The site on this bacterial nucleotidyltransferase poses a mixed chemical problem. An exposed strand offers backbone hydrogen bonds and small hydrophobic side chains, but acids and bases lie close around it, and a partner must compensate the polar groups it shields from water. The starting design, a 70-residue minibinder, lays a strand along this edge and a helix beside it.

Target sequence: MIELCRQLNASGVRYVVIGGFAIIYHGYLRGTSDIDLLIDGSLENIKKIKQTLLYLPDQAIREIEAHEVASYQVVRVADEIVIDLMTKACSVTYEQAAAHVEMAELNGVNIPFLKPELLIQTKDTYRPKDLADREYLQELLKNDQGPEEKRSWWRW

Starting binder: QKKKNKNGRRPRYVVPLGPGVTEEAIAEKLSELFDEDEAEEIAEELKELIEDINYKNYIPPKIRPVKSKQ

Modelled complex:
Amino acid sequence: MIELCRQLNASGVRYVVIGGFAIIYHGYLRGTSDIDLLIDGSLENIKKIKQTLLYLPDQAIREIEAHEVASYQVVRVADEIVIDLMTKACSVTYEQAAAHVEMAELNGVNIPFLKPELLIQTKDTYRPKDLADREYLQELLKNDQGPEEKRSWWRW
Amino acid sequence: QKKKNKNGRRPRYVVPLGPGVTEEAIAEKLSELFDEDEAEEIAEELKELIEDINYKNYIPPKIRPVKSKQ
Repeated sequence: MIELCRQLNASGVRYVVIGGFAIIYHGYLRGTSDIDLLIDGSLENIKKIKQTLLYLPDQAIREIEAHEVASYQVVRVADEIVIDLMTKACSVTYEQAAAHVEMAELNGVNIPFLKPELLIQTKDTYRPKDLADREYLQELLKNDQGPEEKRSWWRW
Repeated sequence: QKKKNKNGRRPRYVVPLGPGVTEEAIAEKLSELFDEDEAEEIAEELKELIEDINYKNYIPPKIRPVKSKQ
């Protein structure tokens, strides 16, 4: 994840980390493997993403055209790492998310994580896993603490 | 199991998914595009994603294998 974000930052990609990695950043100890990115849906940004992801060994991103990415609810790119690209997560768009980001520095890389206030809205589903994440986020918001401690295992 | 080692190479693919995708539709498409072993692996990797999307609307999936190479 950290190297992916380094590459995205170097290319000027507009994105926000959501899903499992954002939940873990906010202190919920659980496993995750895929990287969920809420991205700006402009063609310009998507072209930057396509160019950026060519650094991955299989260049899987070549199998989808830039104009198609925003047309789907999610695009999974199963390369050496698994990346899920979406322009909207439940009710949350990139434009809303960009105003509610916590920038975290991990191994010298600045990573935009979605703040709990909107992250909880991306979990508005009936899936049991999402219900657990929502319960954690609800408690975090009730305590009004924010993420005070980063996880040192953030080196995937 | 999240990732195989480099010798057991996990399947590579891109899948654009819309609302209403079903496991059955994906399994049928995967069997057309991949051999049985790969199709089973991809279906397992997609299971949670499909469940997440199934709370929305249905659109048939379009799965694209990464070009084969040496």

Every structure and binding outcome here is computed, not measured. Each trial edits the best design so far, called the parent. Residues belong to the binder unless assigned to the target.

## Trial 1: Second helix and tail

E45H, K62S, R64W and V66I come together. The backbone of Glu45 hydrogen-bonds to target Arg76; the others, in and after the second strand, have no lasting contact. The edits are predicted to be strongly unfavorable to binding. No reliable pose emerges, so the cause is unresolved, and the parent stays.

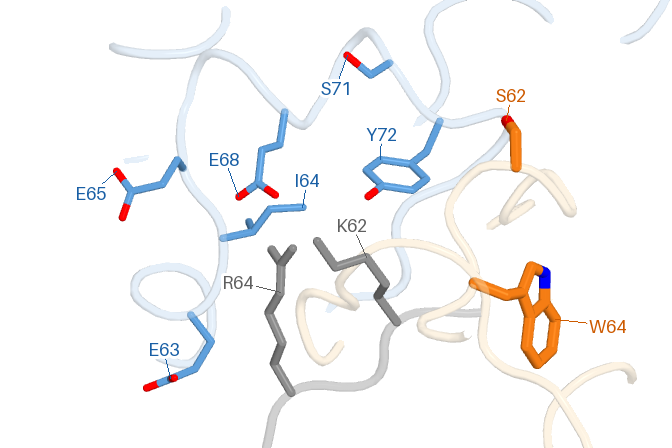
K62S and R64W on the parent's pose near target Glu63, Ile64 and Glu68, with old side chains gray, new ones orange and target residues blue. Throughout, dashed lines are the polar contacts of just the one model drawn; some don't hold up in repeat predictions, and the text doesn't count them.

## Trial 2: Loop position 56

K56Q replaces a loop lysine that only grazes target Gln73 and Cys90. The edit seems to help predicted binding greatly and is carried forward. Gln56 hydrogen-bonds to target Gln73 and to the backbone of target Cys90, against which it also rests. An amide both donates and accepts hydrogen bonds, which probably suits these neutral partners better than a long, charged side chain does.

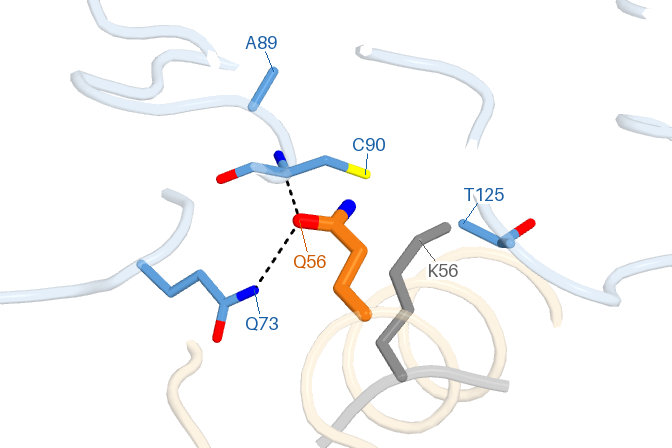
K56Q near target Gln73 and Cys90, with the earlier binder laid onto the variant's pose.

## Trial 3: Strand and helix

Y13K, V15M and P16S alter the first strand, and L49Q the second helix. Tyr13 and Val15 pair with the backbone of target Ala78 and Arg76; Pro16 touches target Ile64 and Tyr72, and Leu49 target Val74 and Arg76. The prediction is much weaker affinity, with no dependable pose, and the edits are dropped. Polar substitutions may remove too much nonpolar contact.

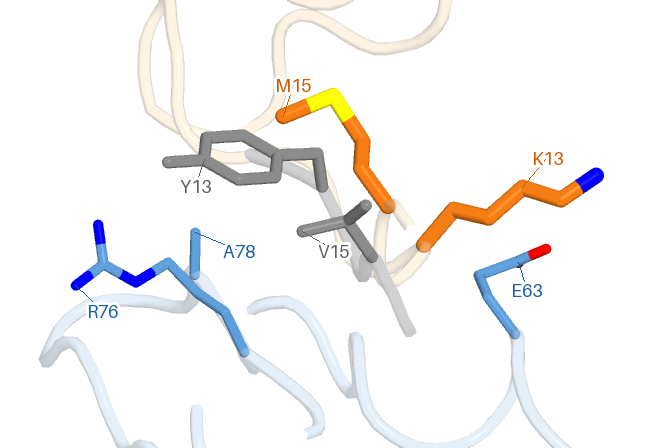
Y13K and V15M on the parent's pose, near target Arg76 and Ala78.

## Trial 4: Two tyrosines and loop sites

The edits are Y13F, G18D, Y55Q and N57E. Tyr13 lies against target Arg76 and Ala78. In the loops, Gly18 skirts target Tyr72 and Gln73, Tyr55 covers target Thr125 through Arg127, and Asn57 hydrogen-bonds to target Gln73. Carrying these edits, the binder is severely impaired in modelled binding, and the parent stands. Its placement is uncertain; lost aromatic packing and added charge are both possible causes.

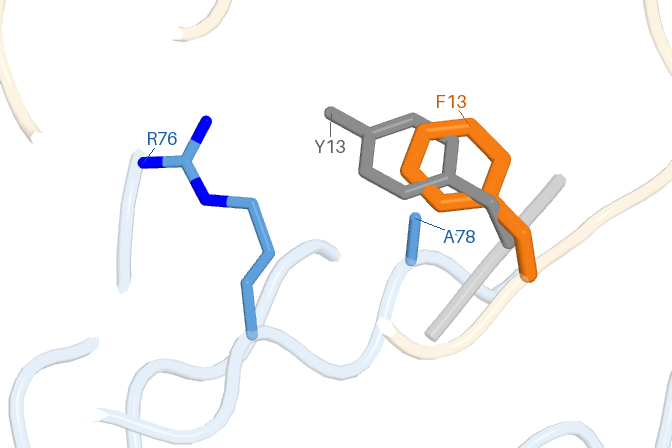
Y13F beside target Arg76 and Ala78.

## Trial 5: Two charged residues

R12V is paired with E51M. Arg12, just before the first strand, forms a salt bridge with target Asp58 and touches target Asp79; helical Glu51 only brushes target Arg127. The pair appears highly unfavorable to predicted binding and is discarded. No convincing complex forms. The lost salt bridge is a plausible reason, though it is not tested alone.

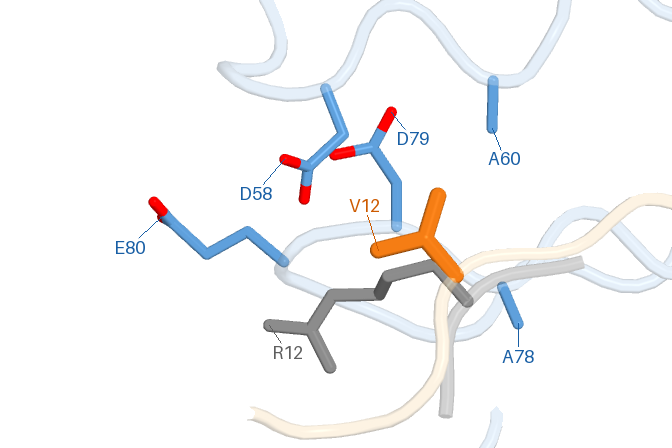
R12V among target Asp58, Asp79 and Glu80.

## Trial 6: Positions 15 and 55

V15F enlarges a strand residue paired with target Arg76, while Y55Q removes the ring lying on target Thr125 through Arg127. The edits seem to hurt computed binding badly and are not kept. With no settled pose, crowding at the strand cannot be told apart from lost loop packing.

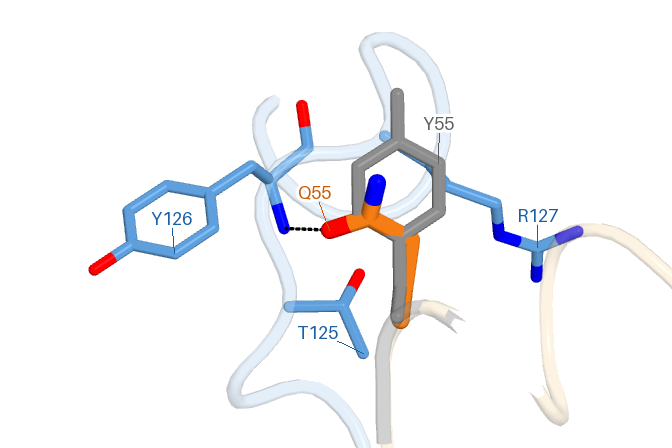
Y55Q beside target Thr125, Tyr126 and Arg127.

## Trial 7: Loop position 54

N54D puts a charge on a loop residue with no persistent target contact. It sharply weakens predicted affinity, and the parent remains. Asp54 finds no steady partner either. Leu49 gains contact with target Asp84, but the hydrogen bonds from Gln56 to target Cys90 and from Asn57 to target Gln73 disappear. In this parent, the edit may disturb the neighboring loop.

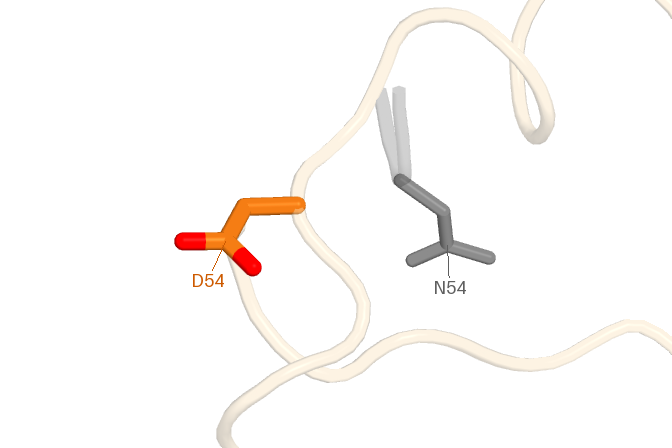
N54D, with no target residue near enough to be drawn.

## Trial 8: Entry to the first strand

R10Q, R12G and Y13A change three nearby residues. Arg10 hydrogen-bonds to the backbone of target Asp79 and Glu80, Arg12 pairs with target Asp58, and Tyr13 meets target Arg76 and Ala78. So edited, the binder is expected to bind far less well and is set aside. It cannot be placed reliably, perhaps because charge pairing and packing are removed together.

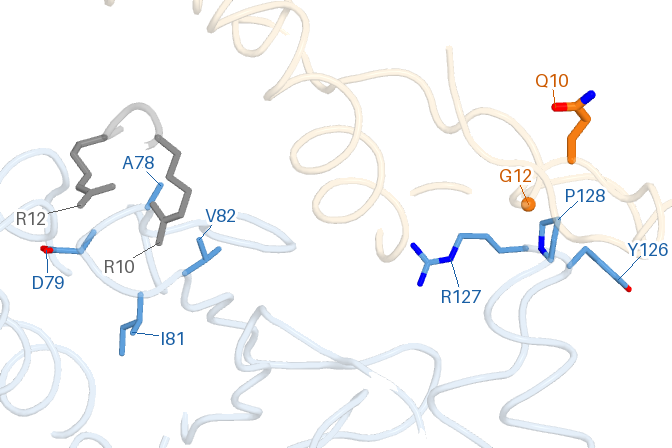
R10Q and R12G on the parent's pose, with target Ala78, Asp79 and Arg127.

## Trial 9: Four scattered positions

The edits are P16A, E32G, E48D and K69S. Pro16 touches target Ile64 and Tyr72. Helical Glu48 forms a salt bridge with target Lys129 and bonds through its backbone to target Arg127. Glu32, in the first helix, and Lys69, in the tail, have no stable partners. The set seems favorable to predicted binding and becomes the parent.

Asp48 keeps both polar links and adds a salt bridge to target Arg127. Ala16 retains only target Tyr72, and Gln56 loses its bond to target Gln73. The shorter acid may fit the two basic residues better, although no edit can be credited individually.

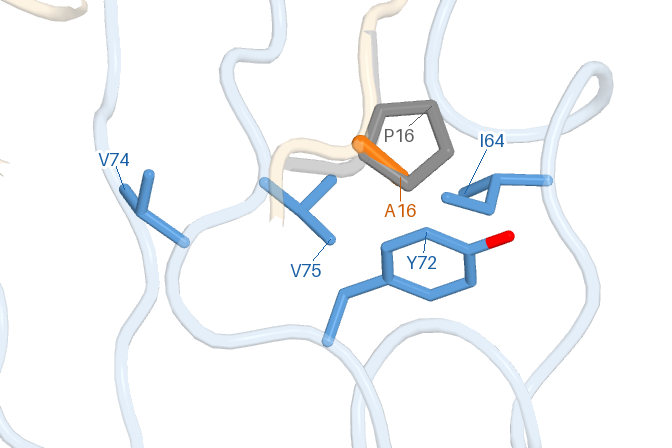
P16A near target Ile64 and Tyr72.

## Trial 10: Across the interface

R12Q, E45H, L49T and Y55R all alter contact residues. Arg12 pairs with target Asp58, Glu45 and Leu49 meet target Arg76, and Tyr55 lies along target Thr125 through Arg127. The combination seems very harmful to modelled binding and is dropped. No pose is trustworthy; a lost salt bridge and a positive charge near target Arg127 could both contribute.

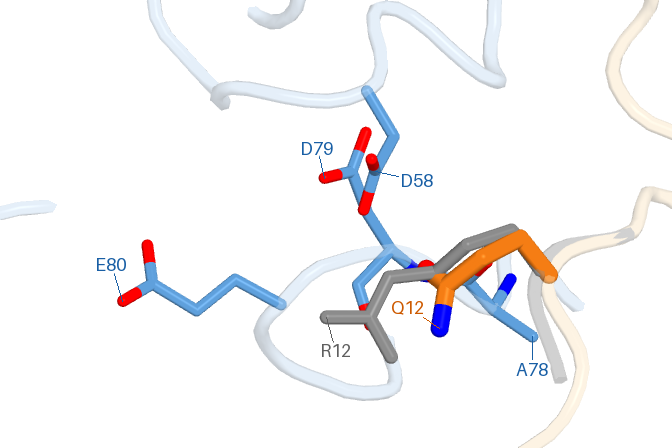
R12Q near target Asp58, Asp79 and Glu80.

## Trial 11: Exit from the first strand

L17Q, G18Y and P19V accompany E45L. Leu17 makes backbone hydrogen bonds with target Gln73 and Val74 and leans on the latter. Gly18 and Pro19 lightly touch target Gln73, and Glu45 bonds to target Arg76. Predicted affinity falls steeply, so the parent is retained. The variant has no clear docking position, possibly because a polar residue and a bulkier turn upset the strand's end.

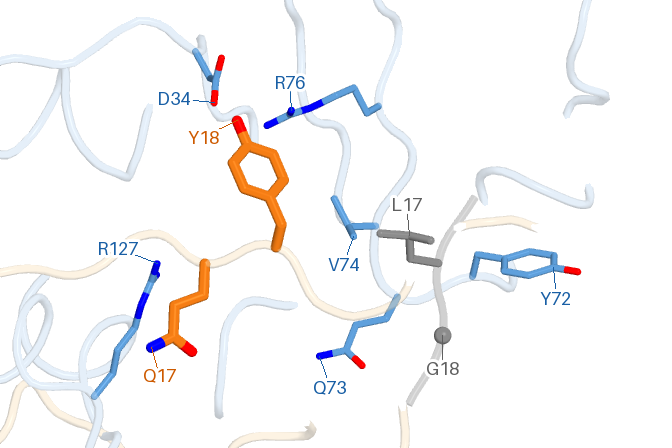
L17Q and G18Y on the parent's pose, near target Tyr72, Gln73 and Val74.

## Trial 12: Loop position 53

I53L moves a methyl branch in a loop residue resting on target Gln73 and Val74. With this edit, the binder is greatly impaired in predicted binding, and the parent keeps isoleucine. Leu53 touches the same two residues, so the contacts do not explain the result.

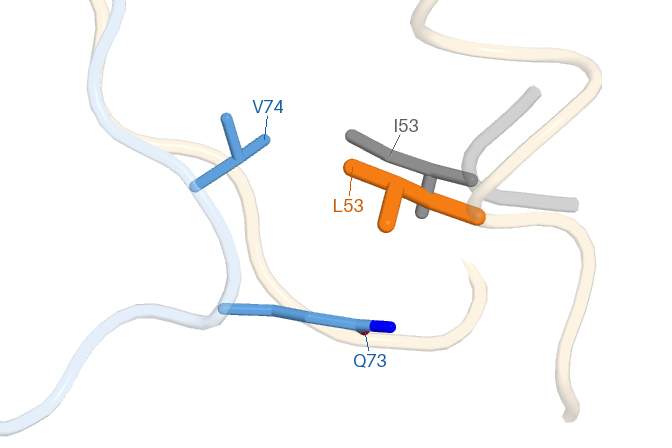
I53L beside target Gln73 and Val74.

## Trial 13: Position 56 again

Q56A shortens the glutamine that rests on target Cys90 and hydrogen-bonds to its backbone. The edit is computed to be strongly unfavorable to binding and is not adopted. Ala56 scarcely reaches the target, and Pro60 loses contact with target Tyr126. Since lysine and alanine both fare worse, glutamine's combination of reach and amide chemistry probably matters.

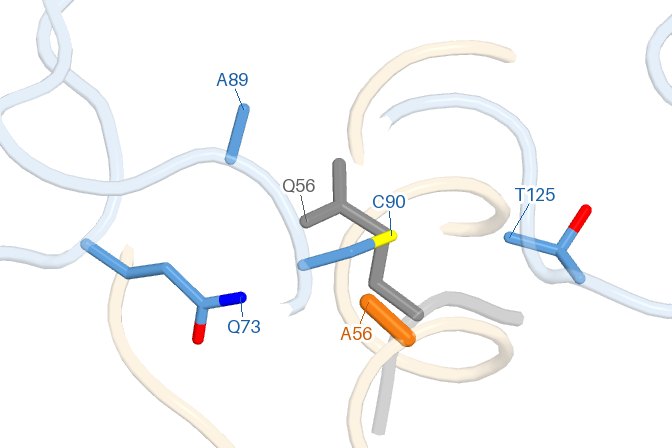
Q56A near target Gln73, Cys90 and Thr125.

## Trial 14: Helix end, loop and tail

D52S, N54D and S68V come together. Asp52, ending the second helix, forms a salt bridge with target Arg127 but sits near the like charge of target Asp130. Asn54 and Ser68 lack steady contacts. The edits seem to help predicted binding and pass into the parent.

Ser52 rests on target Arg127, Asp54 touches target Gln73 and bonds to it through its own backbone, and Val68 grazes target Asp58. Ile59 and Pro60 now engage target Tyr72, and Lys62 reaches target Glu68. Asp48 and Glu51 lose salt bridges to target Arg127, and Ile53 leaves target Val74. Relieved repulsion and a resettled loop may outweigh these losses. N54D was harmful alone, so its effect likely depends on its neighbors.

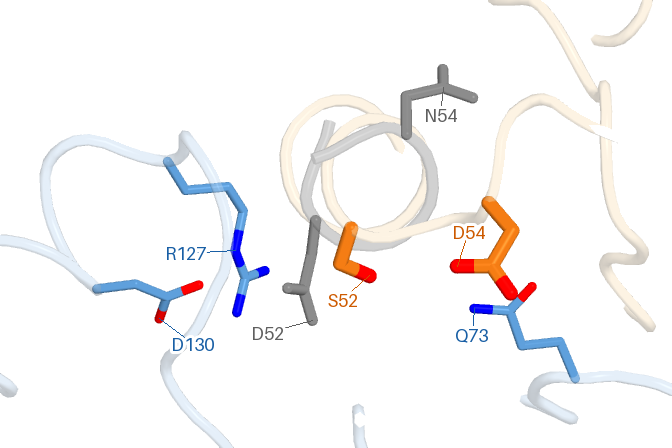
D52S and N54D with target Gln73, Arg127 and Asp130.

## Trial 15: Charge and branching

R12E reverses the charge facing target Asp58. V14L enlarges a strand residue among target Ala60, Glu63, Ile64 and Val77, and L46I reshapes a helix contact with target Arg76. Together they greatly weaken expected affinity and are discarded. No credible pose results. Repulsion between Glu12 and the target's acids is a reasonable suspect.

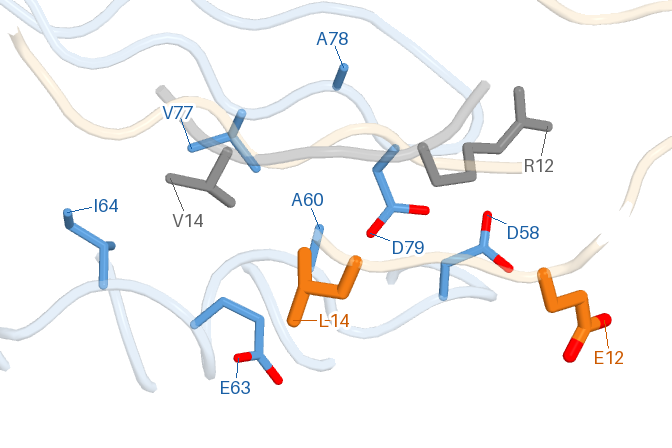
V14L and R12E on the parent's pose, near target Asp58, Ile64 and Asp79.

## Trial 16: Two leucines

V14L is now paired with I53L. Val14 contacts target Ala60, Glu63, Ile64 and Val77, while Ile53 touches only target Gln73. Carrying both edits, the binder is improved in predicted binding and becomes the parent.

Leu14 keeps target Glu63 and Ile64 and exchanges the others for target Ile61 and Val75; Leu53 stays on target Gln73. Pro19 gains contact with target Gln73 and Lys62 with target Ile64, while Val15, Ser52 and Pro60 each lose an interaction. The longer Leu14 may fill its hydrophobic patch better. I53L was harmful alone, but in a different parent, so the credit cannot be divided.

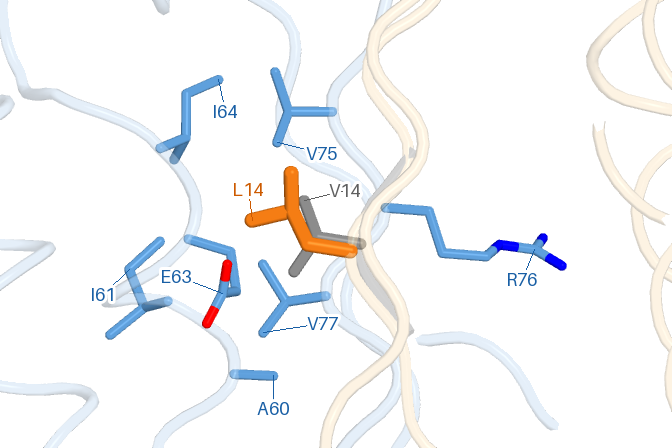
V14L among target Ile61, Glu63, Ile64 and Val75.

## Trial 17: Second helix and adjoining loop

The edits are D48N, L49I and L53N. Asp48 engages target Arg127 and Lys129, Leu49 lies on target Val74, Arg76 and Asp84, and Leu53 touches target Gln73. The set appears very unfavorable to modelled binding, and the parent holds. The pose is undetermined; neutralizing the acid while reshaping two nonpolar contacts may be responsible.

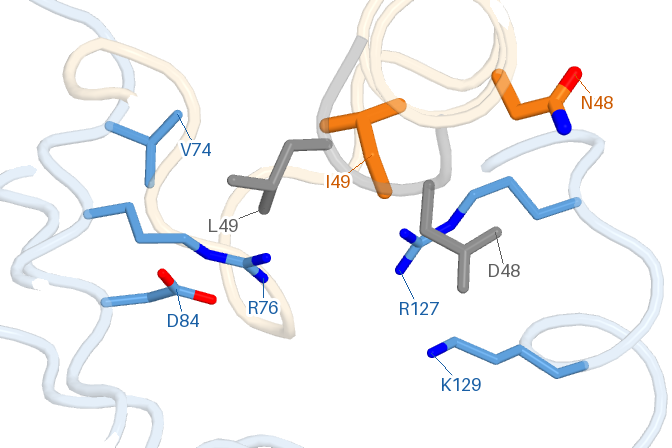
L49I and D48N on the parent's pose, near target Val74, Arg76 and Lys129.

## Trial 18: Three rings

L17F, E45Y and D48H introduce rings where Leu17 meets target Val74, Glu45 bonds to target Arg76, and Asp48 pairs with target Lys129. They seem to hurt predicted binding severely and are dropped. Without a well-defined complex, excess bulk and the missing salt bridge remain conjectures.

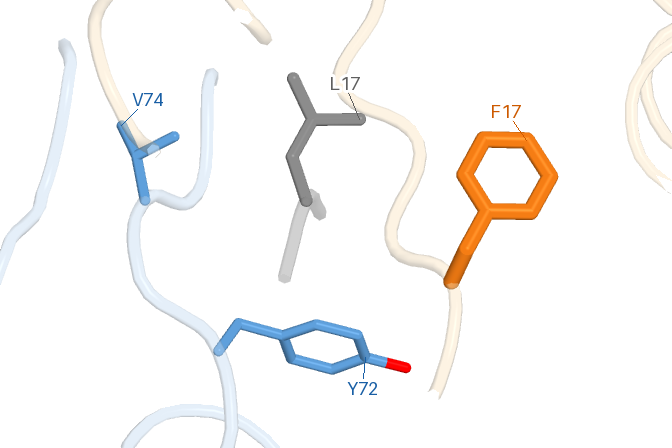
L17F on the parent's pose, beside target Tyr72 and Val74.

## Trial 19: Positions 12 and 45

R12I and E45A replace the arginine paired with target Asp58 and the glutamate whose backbone bonds to target Arg76. Computed affinity is much weaker, and the parent is unchanged. No reliable pose is found. Loss of the salt bridge would fit every variant at position 12, although every variant at position 45 also fares poorly.

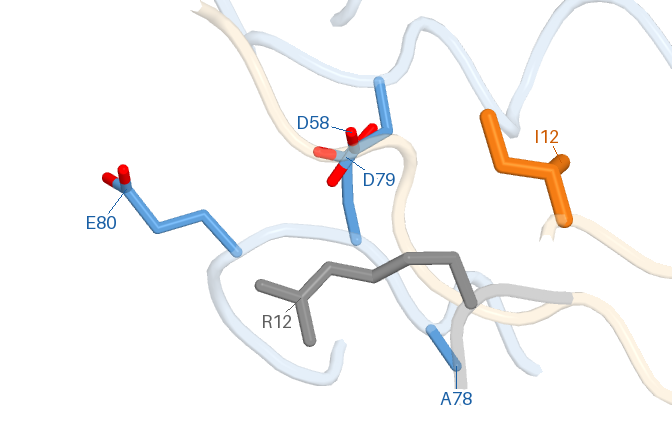
R12I on the parent's pose, near target Asp58, Asp79 and Glu80.

## The resulting design

The best design is that of trial 16, predicted to bind far better than the start and modelled with a confident interface. It carries V14L, P16A, E32G, E48D, D52S, I53L, N54D, K56Q, S68V and K69S.

Final binder: QKKKNKNGRRPRYLVALGPGVTEEAIAEKLSGLFDEDEAEEIAEELKDLIESLDYQNYIPPKIRPVKVSQ

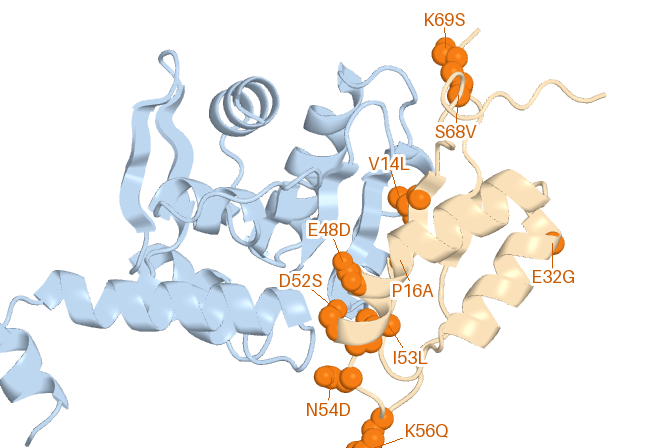
The final complex, with the target pale blue, the binder pale orange and side chains that differ from the start as orange spheres.

## What the target asks of a binder

The predictions favor a strand, binder positions 13 to 17, paired with the target backbone between Gln73 and Ala78. Its side chains are largely nonpolar: tyrosine at 13, leucine at 14 and 17, and smaller residues at 15 and 16. From the helix, Leu46 and Leu49 cover target Arg76 and its neighbors. Complementary charges flank this core, with Arg12 facing target Asp58 and an acid at 48 facing target Lys129, while the best design is neutral at 52, near target Asp130.

Glutamine at 56 has the clearest support from single edits, although it is not among the final model's steady contacts. There, Leu53 and Asp54 meet target Gln73, and Lys62, Arg64 and Val66 extend the interface between target Asp58 and Glu68.

The predictions disfavor combinations that remove Arg12 or the acid at 48, replace Glu45, Leu49 or Tyr55, or put polar or aromatic groups in place of the strand's aliphatic ones. These cautions rest on grouped edits. At 53 and 54, even modest substitutions are best judged together with the surrounding sequence.